# Recognition of a Patescibacteria toxin-antitoxin protein by a two-helix minibinder

The target is a toxin-antitoxin protein from the Patescibacteria group, and the sequence used here may be only one domain of it. Such proteins belong to systems that pair a toxin with the partner that neutralises it.

Target sequence: MKDFHDWNKKKIEIDGFIEFQHPKEGEIWWCRLGVNIGSEVYGKGKEYTRPVLIINSEGSENCICIPLSSKVKNTKYSCIIKTDDDKLHTALLFQVRSIDKRRLKEKVYDLNKGEYKKVKIVFDKLFKI

The binding site combined two kinds of surface. One was largely apolar, built from I64, V96, F123, F127 and I129, with F94 and Y77 further along. The other was polar and rich in positive charge, with R50, K71, K73, K76 and R97, though E40 added a negative charge.

The binder had 63 residues, forming two helices joined by an acidic loop.

Starting binder: HPSPLELLVILAQPAYERIKYEYMKENGIEDEDDDEAMEKIEELFFKEMKYLKKIVREIMASQ

Predicted starting complex, target first:
């Protein structure tokens, strides 16, 4: 059962952070996604975190990120990528988020440039205005 | 002021969740591992993205 009350307490704490993280495109970060409704993507563990790929970081307080799943799934708009630990992940392009940078806990690693370009090509195809 | 991309992402996220929820409920889909269902949801969302892009362009033109 999801603990929405505990997550709400964590959100209040995060909102109180004075300092913002400084992610760069192509970095993978632990992100405090929390618990959400139904099948919406969620964070795990005591801090409700999930790895995310930073796809745009131009905003001073917000960035655009794509959650990663260790469940490998190959649909038309989900990208399978190999991370620096040689494990496969699915970049969940339809779960893209604009988030406050204070949700970012810590950098995990830099995605290989070839793998990042693969994701960016599909992302641009979907989100080009 | 959010960028056009950020605005689109903000609009797209709840639209995707609504489309997924409605499709799964209407069709009795309980498992996101149903690749056929997920492909249909993706097709519906891609169609919705055309509409959302139009909204974003109109908002940007009014600024």
């Amino acid at each position: 059962m999801k603990d929405f009350h505990d997550w709400n307490k964590k959100k209040i704490e995060i909102d109180g952070f004075i300092e913002f993280q400084h992610p760069k495109e192509g970095e993978i970060w632990w992100c405090r996604l929390g618990v959400n409704i139904g099948s919406e993507v969620y964070g795990k563990g005591k801090e409700y975190t999930r790895p995310v790929l930073i796809i745009n970081s131009e905003g001073s307080e917000n960035c655009i990120c794509i959650p990663l799943s260790s469940k490998v799934k190959n649909t038309k708009y989900s990208c399978i990528i190999k991370t620096d630990d040689d494990k496969l992940h699915t970049a969940l392009l339809f779960q893209v988020r604009s988030i406050d940078k204070r949700r970012l806990k810590e950098k995990v690693y830099d995605l290989n440039k070839g793998e990042y370009k693969k994701v960016k090509i599909v992302f641009d195809k979907l989100f080009k205005i | 002021h959010p960028s056009p991309l950020e605005l689109l992402v903000i609009l797209a996220q709840p639209a995707y969740e609504r489309i997924k929820y409605e499709y799964m409920k209407e069709n009795g889909i309980e498992d996101e591992d149903d690749d056929e269902a997920m492909e249909k949801i993706e097709e519906l969302f891609f169609k919705e993205m055309k509409y959302l892009k139009k909204i974003v362009r109109e908002i940007m033109a009014s600024q």

In the starting model, L5, L8 and V9 of helix 1 covered the apolar patch, while Y16 and E17 reached F94 and Q95. The loop and the start of helix 2 faced the target's lysines, and F45, F46, M49 and K53 ran back along helix 2 towards F127.

Every structure and every verdict below was computed by a model; nothing was measured in an assay. Each variant was compared with the reference, meaning the best design up to that point, and replaced it only if predicted to bind better.

## 1. Q13H in helix 1

Q13 of the binder lay against target R97. The mutation exchanged its flexible amide for an imidazole ring. After Q13H, the binder showed a predicted loss in affinity relative to the reference, which was therefore kept. H13 made only light contact with Q95, V96 and R97. A new salt bridge between binder D35 and target K73 did not make up the difference. The ring probably filled the space beside R97 less well than glutamine had.

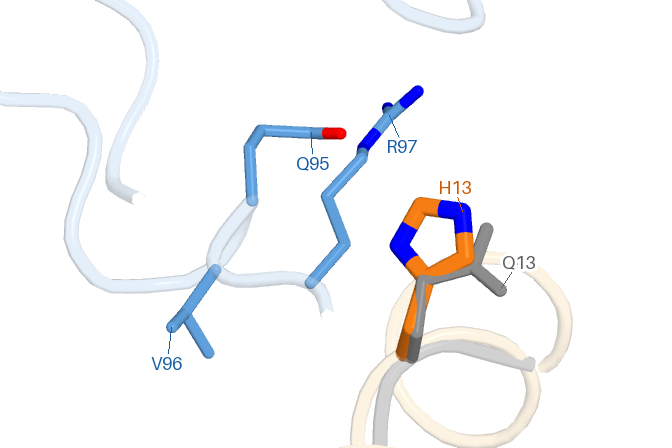
Close-up of Q13H near target residues Q95, V96 and R97, with the old side chain in gray, the new one in orange and the target's residues in blue. In every panel, a dashed line is a polar contact in that particular model; the discussion ignores those that don't recur across predictions.

## 2. E17T in helix 1

One turn further along, E17 hydrogen-bonded to target Q95. Threonine is shorter and carries no charge. E17T was predicted to leave binding to the target about unchanged, and it was not carried forward. T17 lost the bond to Q95 and came only lightly near E40. The hydrogen bond may therefore have contributed little in this context.

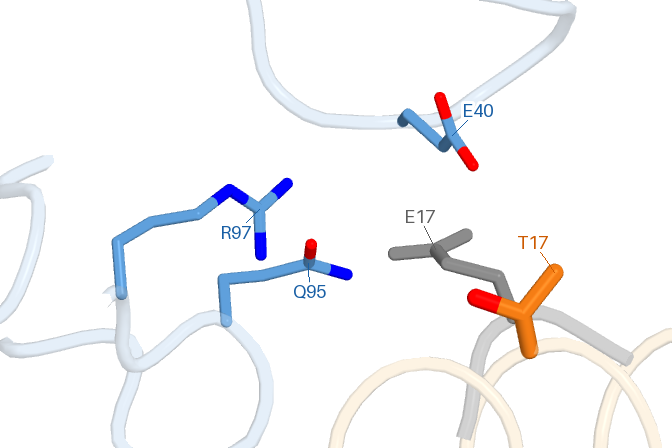
Close-up of E17T, with target residues E40, Q95 and R97.

## 3. K20Q in helix 1

K20 sat near the end of the helix 1 contact surface, in light contact with target S39 and Q95. The mutation removed its positive charge but kept a polar side chain. Model output for K20Q indicated improved binding to the target, and the mutation was carried into the reference.

Q20 settled against S39, as did M24. E17 exchanged its hydrogen bond to Q95 for a salt bridge with R97, and the backbone of D33 bonded to K73. Two apolar contacts were lost, L5 with N56 and V9 with F127. Removing the lysine may have left E17 freer to pair with the target's arginine.

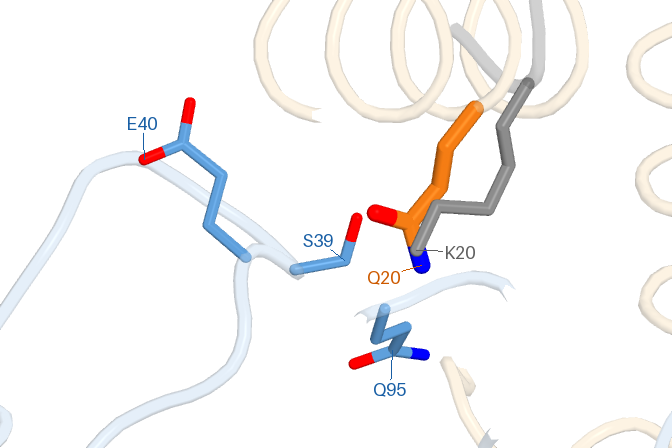
Close-up of K20Q, with target residues S39, E40 and Q95.

## 4. D33W/M38Q in the loop and helix 2

In the new reference, D33 lay against target K71 and K73 and hydrogen-bonded to K73 through its backbone. M38, early in helix 2, rested on K73 and T75. Under the D33W/M38Q variant, interaction with the target was predicted to be essentially unaffected, so neither mutation was adopted.

W33 kept its contact with K71 and the backbone bond, and Q38 kept K73. The side chain of E42 gained hydrogen bonds to the backbone of K76 and Y77, but M24 left S39 and Y16 left Q95. These gains and losses may have balanced, though the pair cannot show what each mutation did.

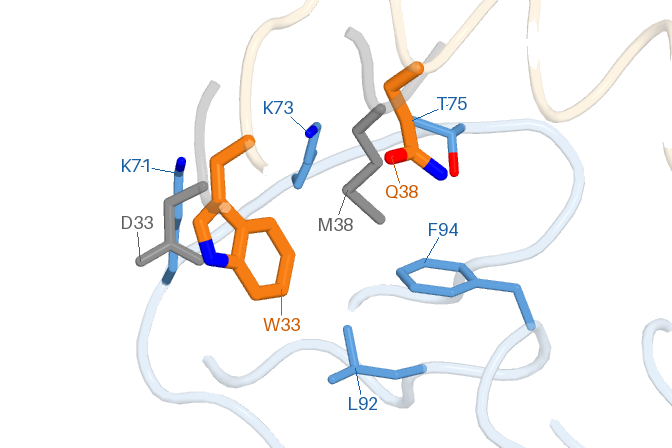
Close-up of D33W and M38Q, with target residues K71, K73, T75, L92 and F94.

## 5. L5H/D35R in helices 1 and 2

L5 was buried against target I64 and F123, while D35 formed a salt bridge with K73. Given L5H/D35R, the variant was expected to fall short of the reference in binding the target, and the reference stood. H5 made only light contact with F127, K128 and I129. R35 hydrogen-bonded to the backbone of N74, and D33 took over the salt bridge with K73. A polar ring is a poor substitute for leucine on an apolar patch, and arginine adds positive charge beside lysines; either change could have been responsible.

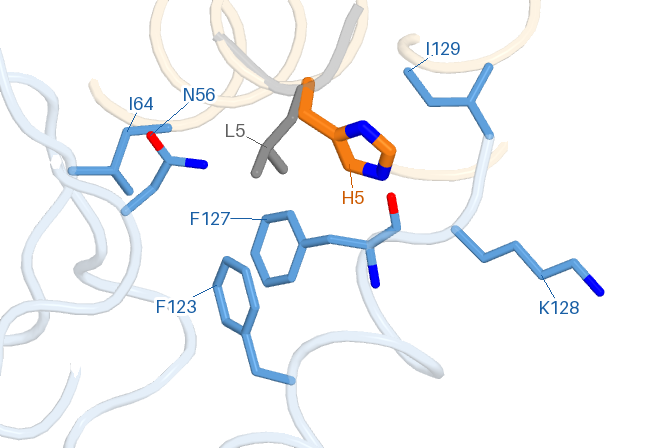
Close-up of L5H, with target residues N56, I64, F123, F127, K128 and I129.

## 6. L8I/M24R in helix 1

L8 contacted target F127 and I129, and M24 lay against S39. After L8I/M24R, the binder showed a large predicted loss in affinity relative to the reference, which was retained. I8 kept only a light contact with F127, and R24 found no stable partner on the target. The salt bridge between E17 and R97 also disappeared. Isoleucine is as apolar as leucine but differently branched, so shape may have mattered at position 8, although the M24R change clouds that reading.

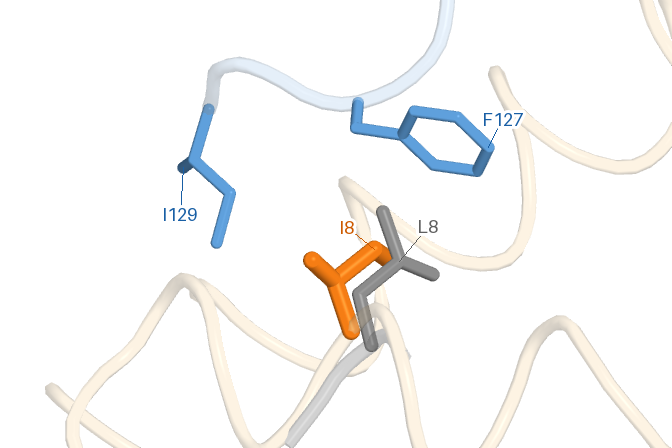
Close-up of L8I, with target residues F127 and I129.

## 7. E17N/K53R in helices 1 and 2

E17 now paired with target R97 while lying close to E40, a neighbour of like charge. The side chain of K53 hydrogen-bonded to the backbone of L126 and K128 and covered F127 and K128. E17N/K53R was predicted to weaken binding to the target severely, and both mutations were dropped.

N17 gained a hydrogen bond to E40 but could not form a salt bridge with R97. R53 kept only the bond to the backbone of L126. M38 also lost its contacts with K73 and T75. The missing charge at position 17 is one plausible cause, but the effects of the two mutations cannot be separated.

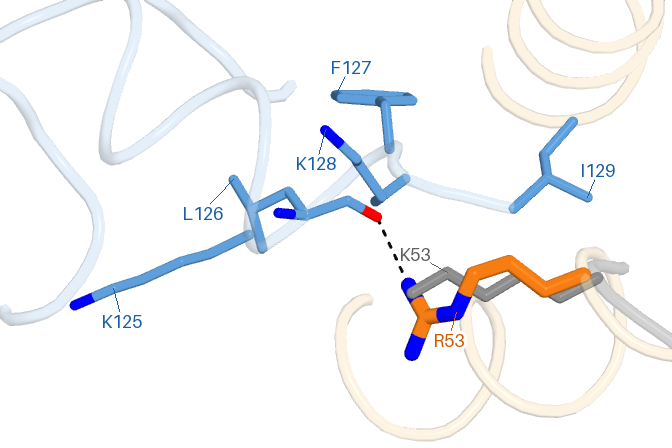
Close-up of K53R, with target residues K125, L126, F127, K128 and I129.

## 8. Q13H with Q20 in place

Q13H was tested again, now in the reference containing K20Q. As before, Q13 lay against target R97. Model output for Q13H indicated impaired binding to the target, and glutamine was kept. This time H13 preserved the contact with R97, and the only listed loss was remote, between K53 and K128. The contacts therefore do not clearly explain the result.

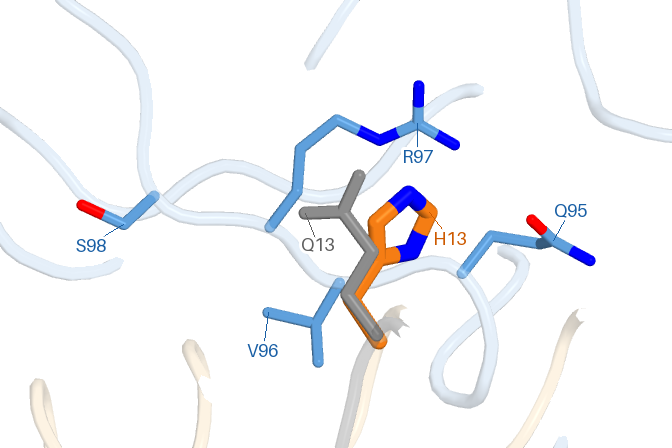
Close-up of Q13H, with target residues Q95, V96, R97 and S98.

## 9. E43R in helix 2

E43 hydrogen-bonded to target Y77 and lay against it. The mutation reversed its charge. Under the E43R variant, interaction with the target was predicted to be about as favourable as before, and the reference did not change. R43 made only light contact with Y77. Elsewhere, Y16 gained a hydrogen bond to Q95 while M38 lost T75. The new bond from Y16 may have offset what was lost at Y77.

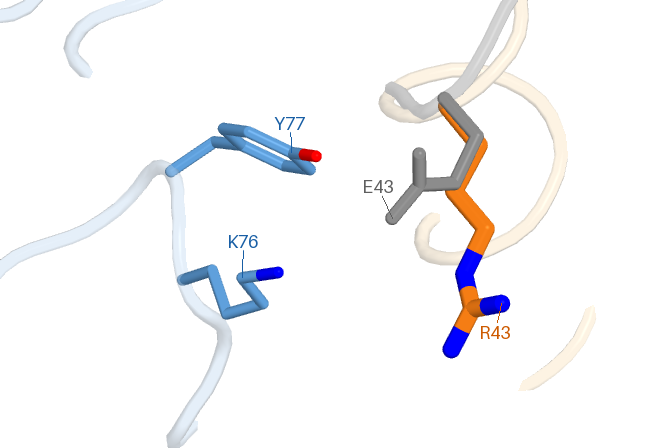
Close-up of E43R, with target residues K76 and Y77.

## 10. P4M at the start of helix 1

P4 lay at the edge of the interface, in slight contact with target I129. Methionine offered a longer apolar side chain. Given P4M, the variant was expected to fall short of the reference in binding the target, and proline was retained. M4 did lie against I129, and the side chain of E42 gained a hydrogen bond to the backbone of Y77, while K53 lost K128. The added apolar contact brought no predicted benefit, and the contacts do not show why.

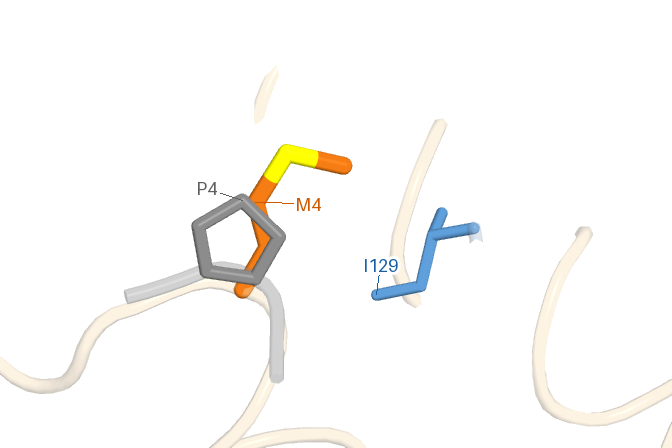
Close-up of P4M, with target residue I129.

## 11. F45L/M49Q in helix 2

F45 rested on target F94, and M49 bridged F94 and F127. After F45L/M49Q, the binder showed a large predicted loss in affinity relative to the reference, and neither mutation was carried forward. L45 still met F94. Q49 touched L126 and F127 and hydrogen-bonded to the backbone of L126, but it no longer reached F94. Contacts from Y16 to Q95 and from M24 to S39 were also lost. A polar amide probably suited this apolar position less well than methionine, though F45L may have contributed.

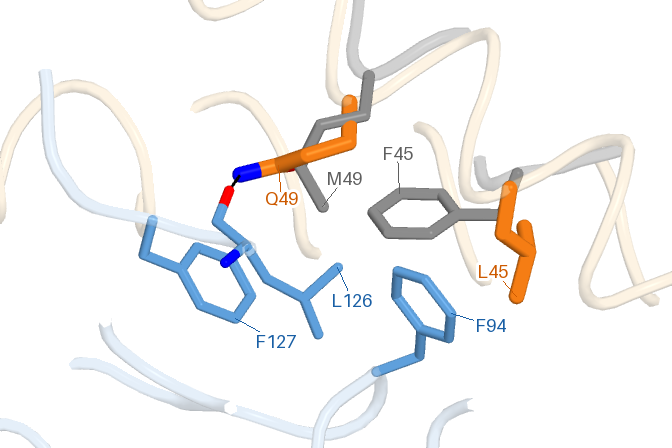
Close-up of M49Q and F45L, with target residues F94, L126 and F127.

## 12. V9E in helix 1

V9 sat in the middle of the helix 1 surface, touching target I64, V96, R97 and S98. The mutation placed a negative charge there. V9E was predicted to weaken binding to the target severely, so valine stayed. The model placed no contact for E9 with confidence. R97 was nearby as a possible partner, but the likely cost was putting a charged group against apolar I64 and V96.

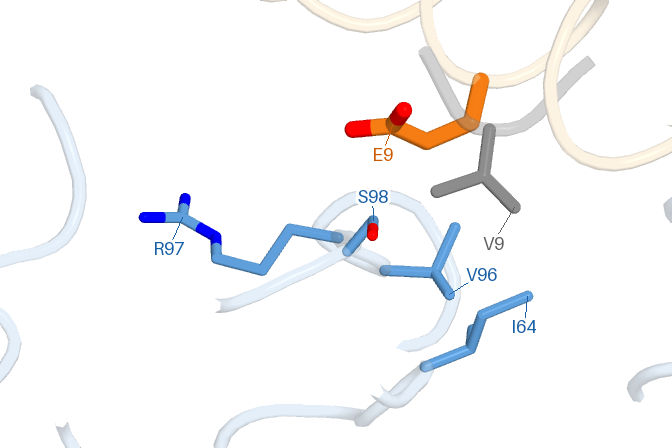
Close-up of V9E, with target residues I64, V96, R97 and S98.

## 13. I10Y/F45I in helices 1 and 2

I10 only grazed target S98, whereas F45 lay against F94. Model output for I10Y/F45I indicated practically unaltered binding to the target, and the reference was left as it was. Y10 made no stable contact, while I45 still covered F94. The salt bridge between E17 and R97 was absent, a loss the verdict did not reflect. Isoleucine probably kept enough apolar surface to serve at position 45.

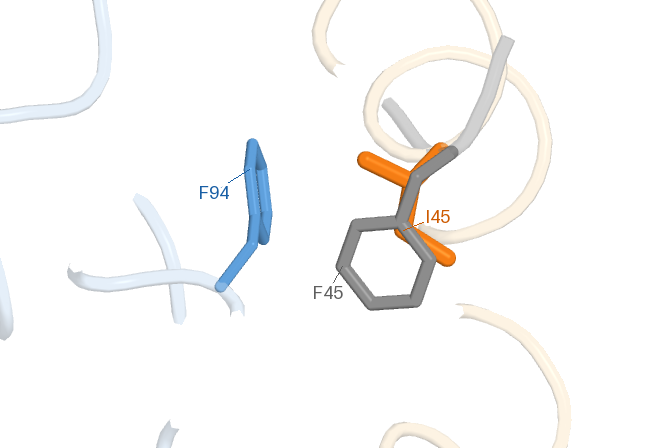
Close-up of F45I, with target residue F94.

## 14. D33E/E48R in the loop and helix 2

D33 touched target K71 and K73 and made a backbone hydrogen bond to K73. E48 had no stable contact with the target. Under the D33E/E48R variant, interaction with the target was predicted to be favoured, and both mutations entered the reference.

E33 formed a salt bridge with R50 and a hydrogen bond with S69, and its backbone bonded to K71 and K73. D35 gained a salt bridge with K71, and Y16 a hydrogen bond to Q95. R48, like E48, had no stable contact. Glutamate carries the same charge as aspartate on a longer side chain, which may have let it reach R50. The contacts point to D33E, but the mutations were not tested separately.

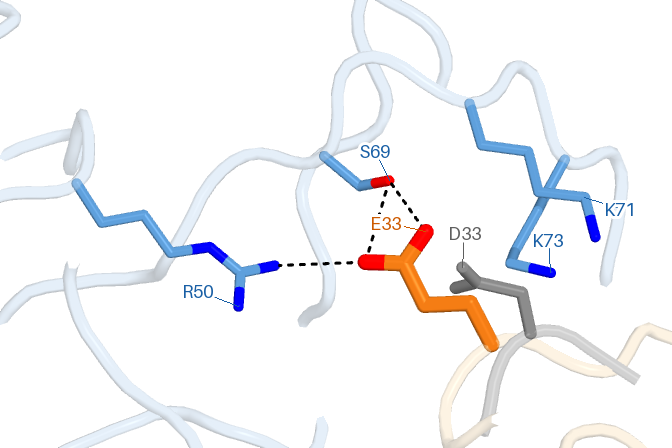
Close-up of D33E, with target residues R50, S69, K71 and K73.

## 15. P4A/F46H in helices 1 and 2

P4 still made slight contact with target I129, and F46 lay against Y77 and F94. Given P4A/F46H, the variant was expected roughly to equal the reference in binding the target, and it was not adopted. A4 behaved much like proline. H46 kept both aromatic neighbours and added a hydrogen bond to Y77. Histidine is itself aromatic, which may explain why it was tolerated there.

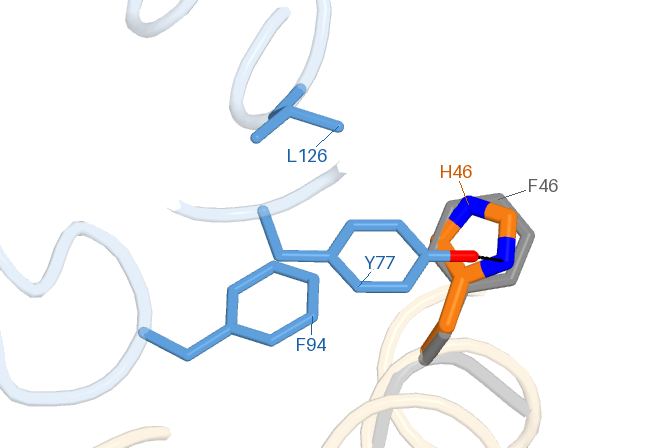
Close-up of F46H, with target residues Y77, F94 and L126.

## 16. E17H in helix 1

E17 again held its salt bridge with target R97, close to E40. After E17H, the binder showed a predicted loss in affinity relative to the reference, so glutamate remained. H17 stayed against E40 and hydrogen-bonded to R97. F46 gained a contact with L126. A hydrogen bond without glutamate's full negative charge was probably a weaker match for arginine.

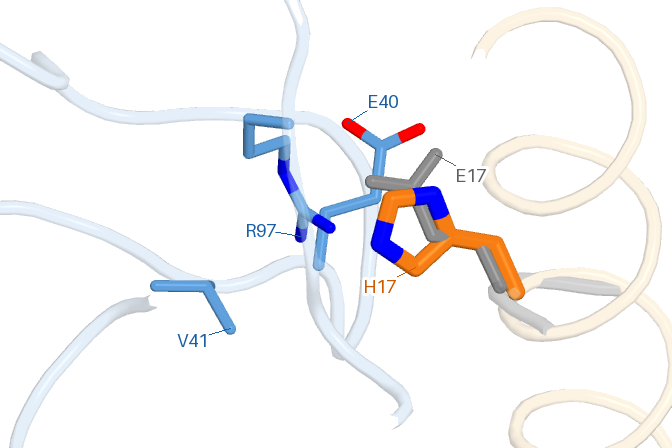
Close-up of E17H, with target residues E40, V41 and R97.

## 17. M38A in helix 2

M38 lay against target K73. Alanine removed most of that side chain. M38A was predicted to weaken binding to the target, and methionine was kept. A38 made only slight contact with K73. E33 lost both its salt bridge with R50 and its hydrogen bond to S69, and Y16 lost its bond to Q95. Alanine was probably too small to cover K73.

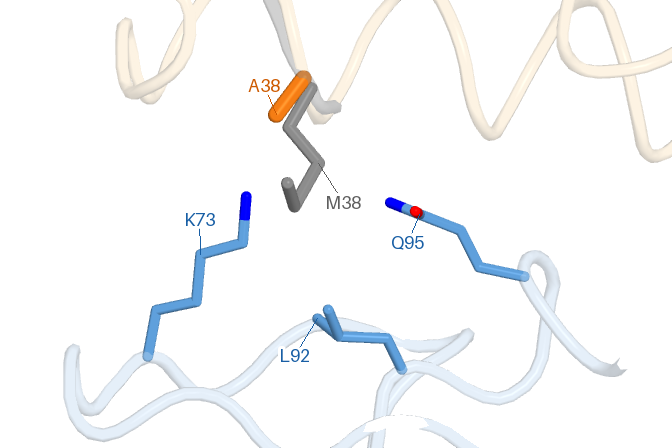
Close-up of M38A, with target residues K73, L92 and Q95.

## 18. F46H alone in helix 2

This variant separated F46H from P4A. F46 lay against target Y77 and F94, as before. Model output for F46H indicated nearly unaltered binding to the target, and phenylalanine stayed in the reference. H46 again kept both contacts and hydrogen-bonded to Y77. The additional bond brought no clear predicted gain, perhaps because histidine offers less apolar surface than phenylalanine.

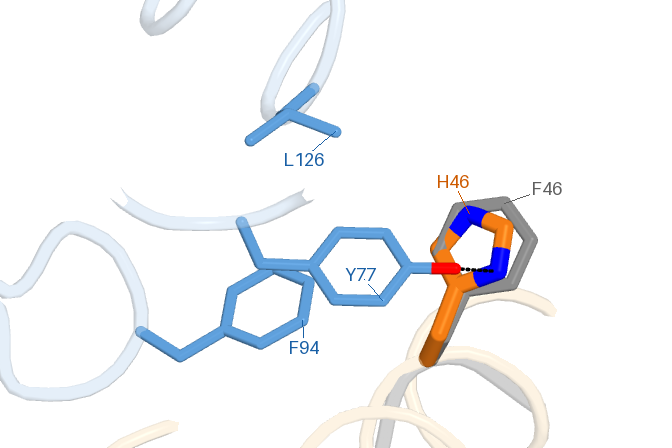
Close-up of F46H on its own, with target residues Y77, F94 and L126.

## 19. Q13H with Q20, E33 and R48 in place

Q13 still lay against target R97 in the updated reference. Under the Q13H variant, interaction with the target was predicted to be about the same, and the reference stood. H13 kept its contact with R97, but E17 lost its salt bridge with that residue. The contacts do not explain why histidine was better tolerated in this background.

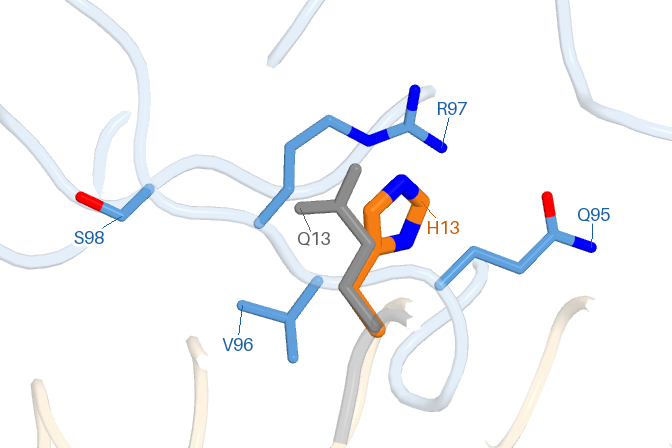
Close-up of Q13H, with target residues Q95, V96, R97 and S98.

## The final design

The best design carried K20Q, D33E and E48R, and was predicted to bind far better than the starting binder.

Final binder: HPSPLELLVILAQPAYERIQYEYMKENGIEDEEDDEAMEKIEELFFKRMKYLKKIVREIMASQ

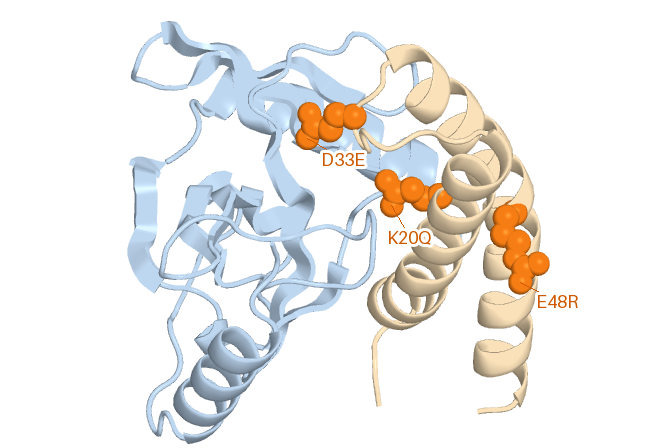
The whole final complex, with the target in pale blue, the binder in pale orange and the side chains that differ from the start shown as orange spheres.

## What this target wants from a binder

The predictions favor an apolar face on helix 1 against I64, V96, F123, F127 and I129. Valine at position 9 has the clearest support, since glutamate there was severely unfavourable on its own. Leucine at 5 and 8 also appears important, but both were tested only in pairs. At the edge, position 4 did not profit from a larger apolar side chain.

Towards R97 and S39, polarity and charge matter more. Glutamine at 20 was favored over lysine. Glutamate at 17 suits R97, and histidine was worse there, although threonine cost little before the salt bridge had appeared. Glutamine at 13 was never bettered by histidine, which ranked below it twice and level once.

The basic region around R50, K71 and K73 favors acidic side chains. Glutamate at 33 is the best supported, with the reservation that it arrived together with E48R. Aspartate at 35 fits the same pattern, though its replacement was tested only alongside L5H. Position 38 needs enough bulk to cover K73: alanine was too small, while glutamine was tolerated alongside D33W.

On helix 2, position 45 should stay apolar to meet F94, and isoleucine appeared adequate. Position 46 accepts phenylalanine or histidine beside Y77 and F94. Methionine at 49 and lysine at 53 are best kept, although the evidence for each comes from a pair. Position 43 tolerated a reversal of charge.

What the predictions advise against is a charge buried in the apolar patch, the loss of negative charge opposite R97, and the trimming of side chains that cover the lysines. They also show that a new contact is not in itself a gain: P4M and F46H each added one without any predicted improvement.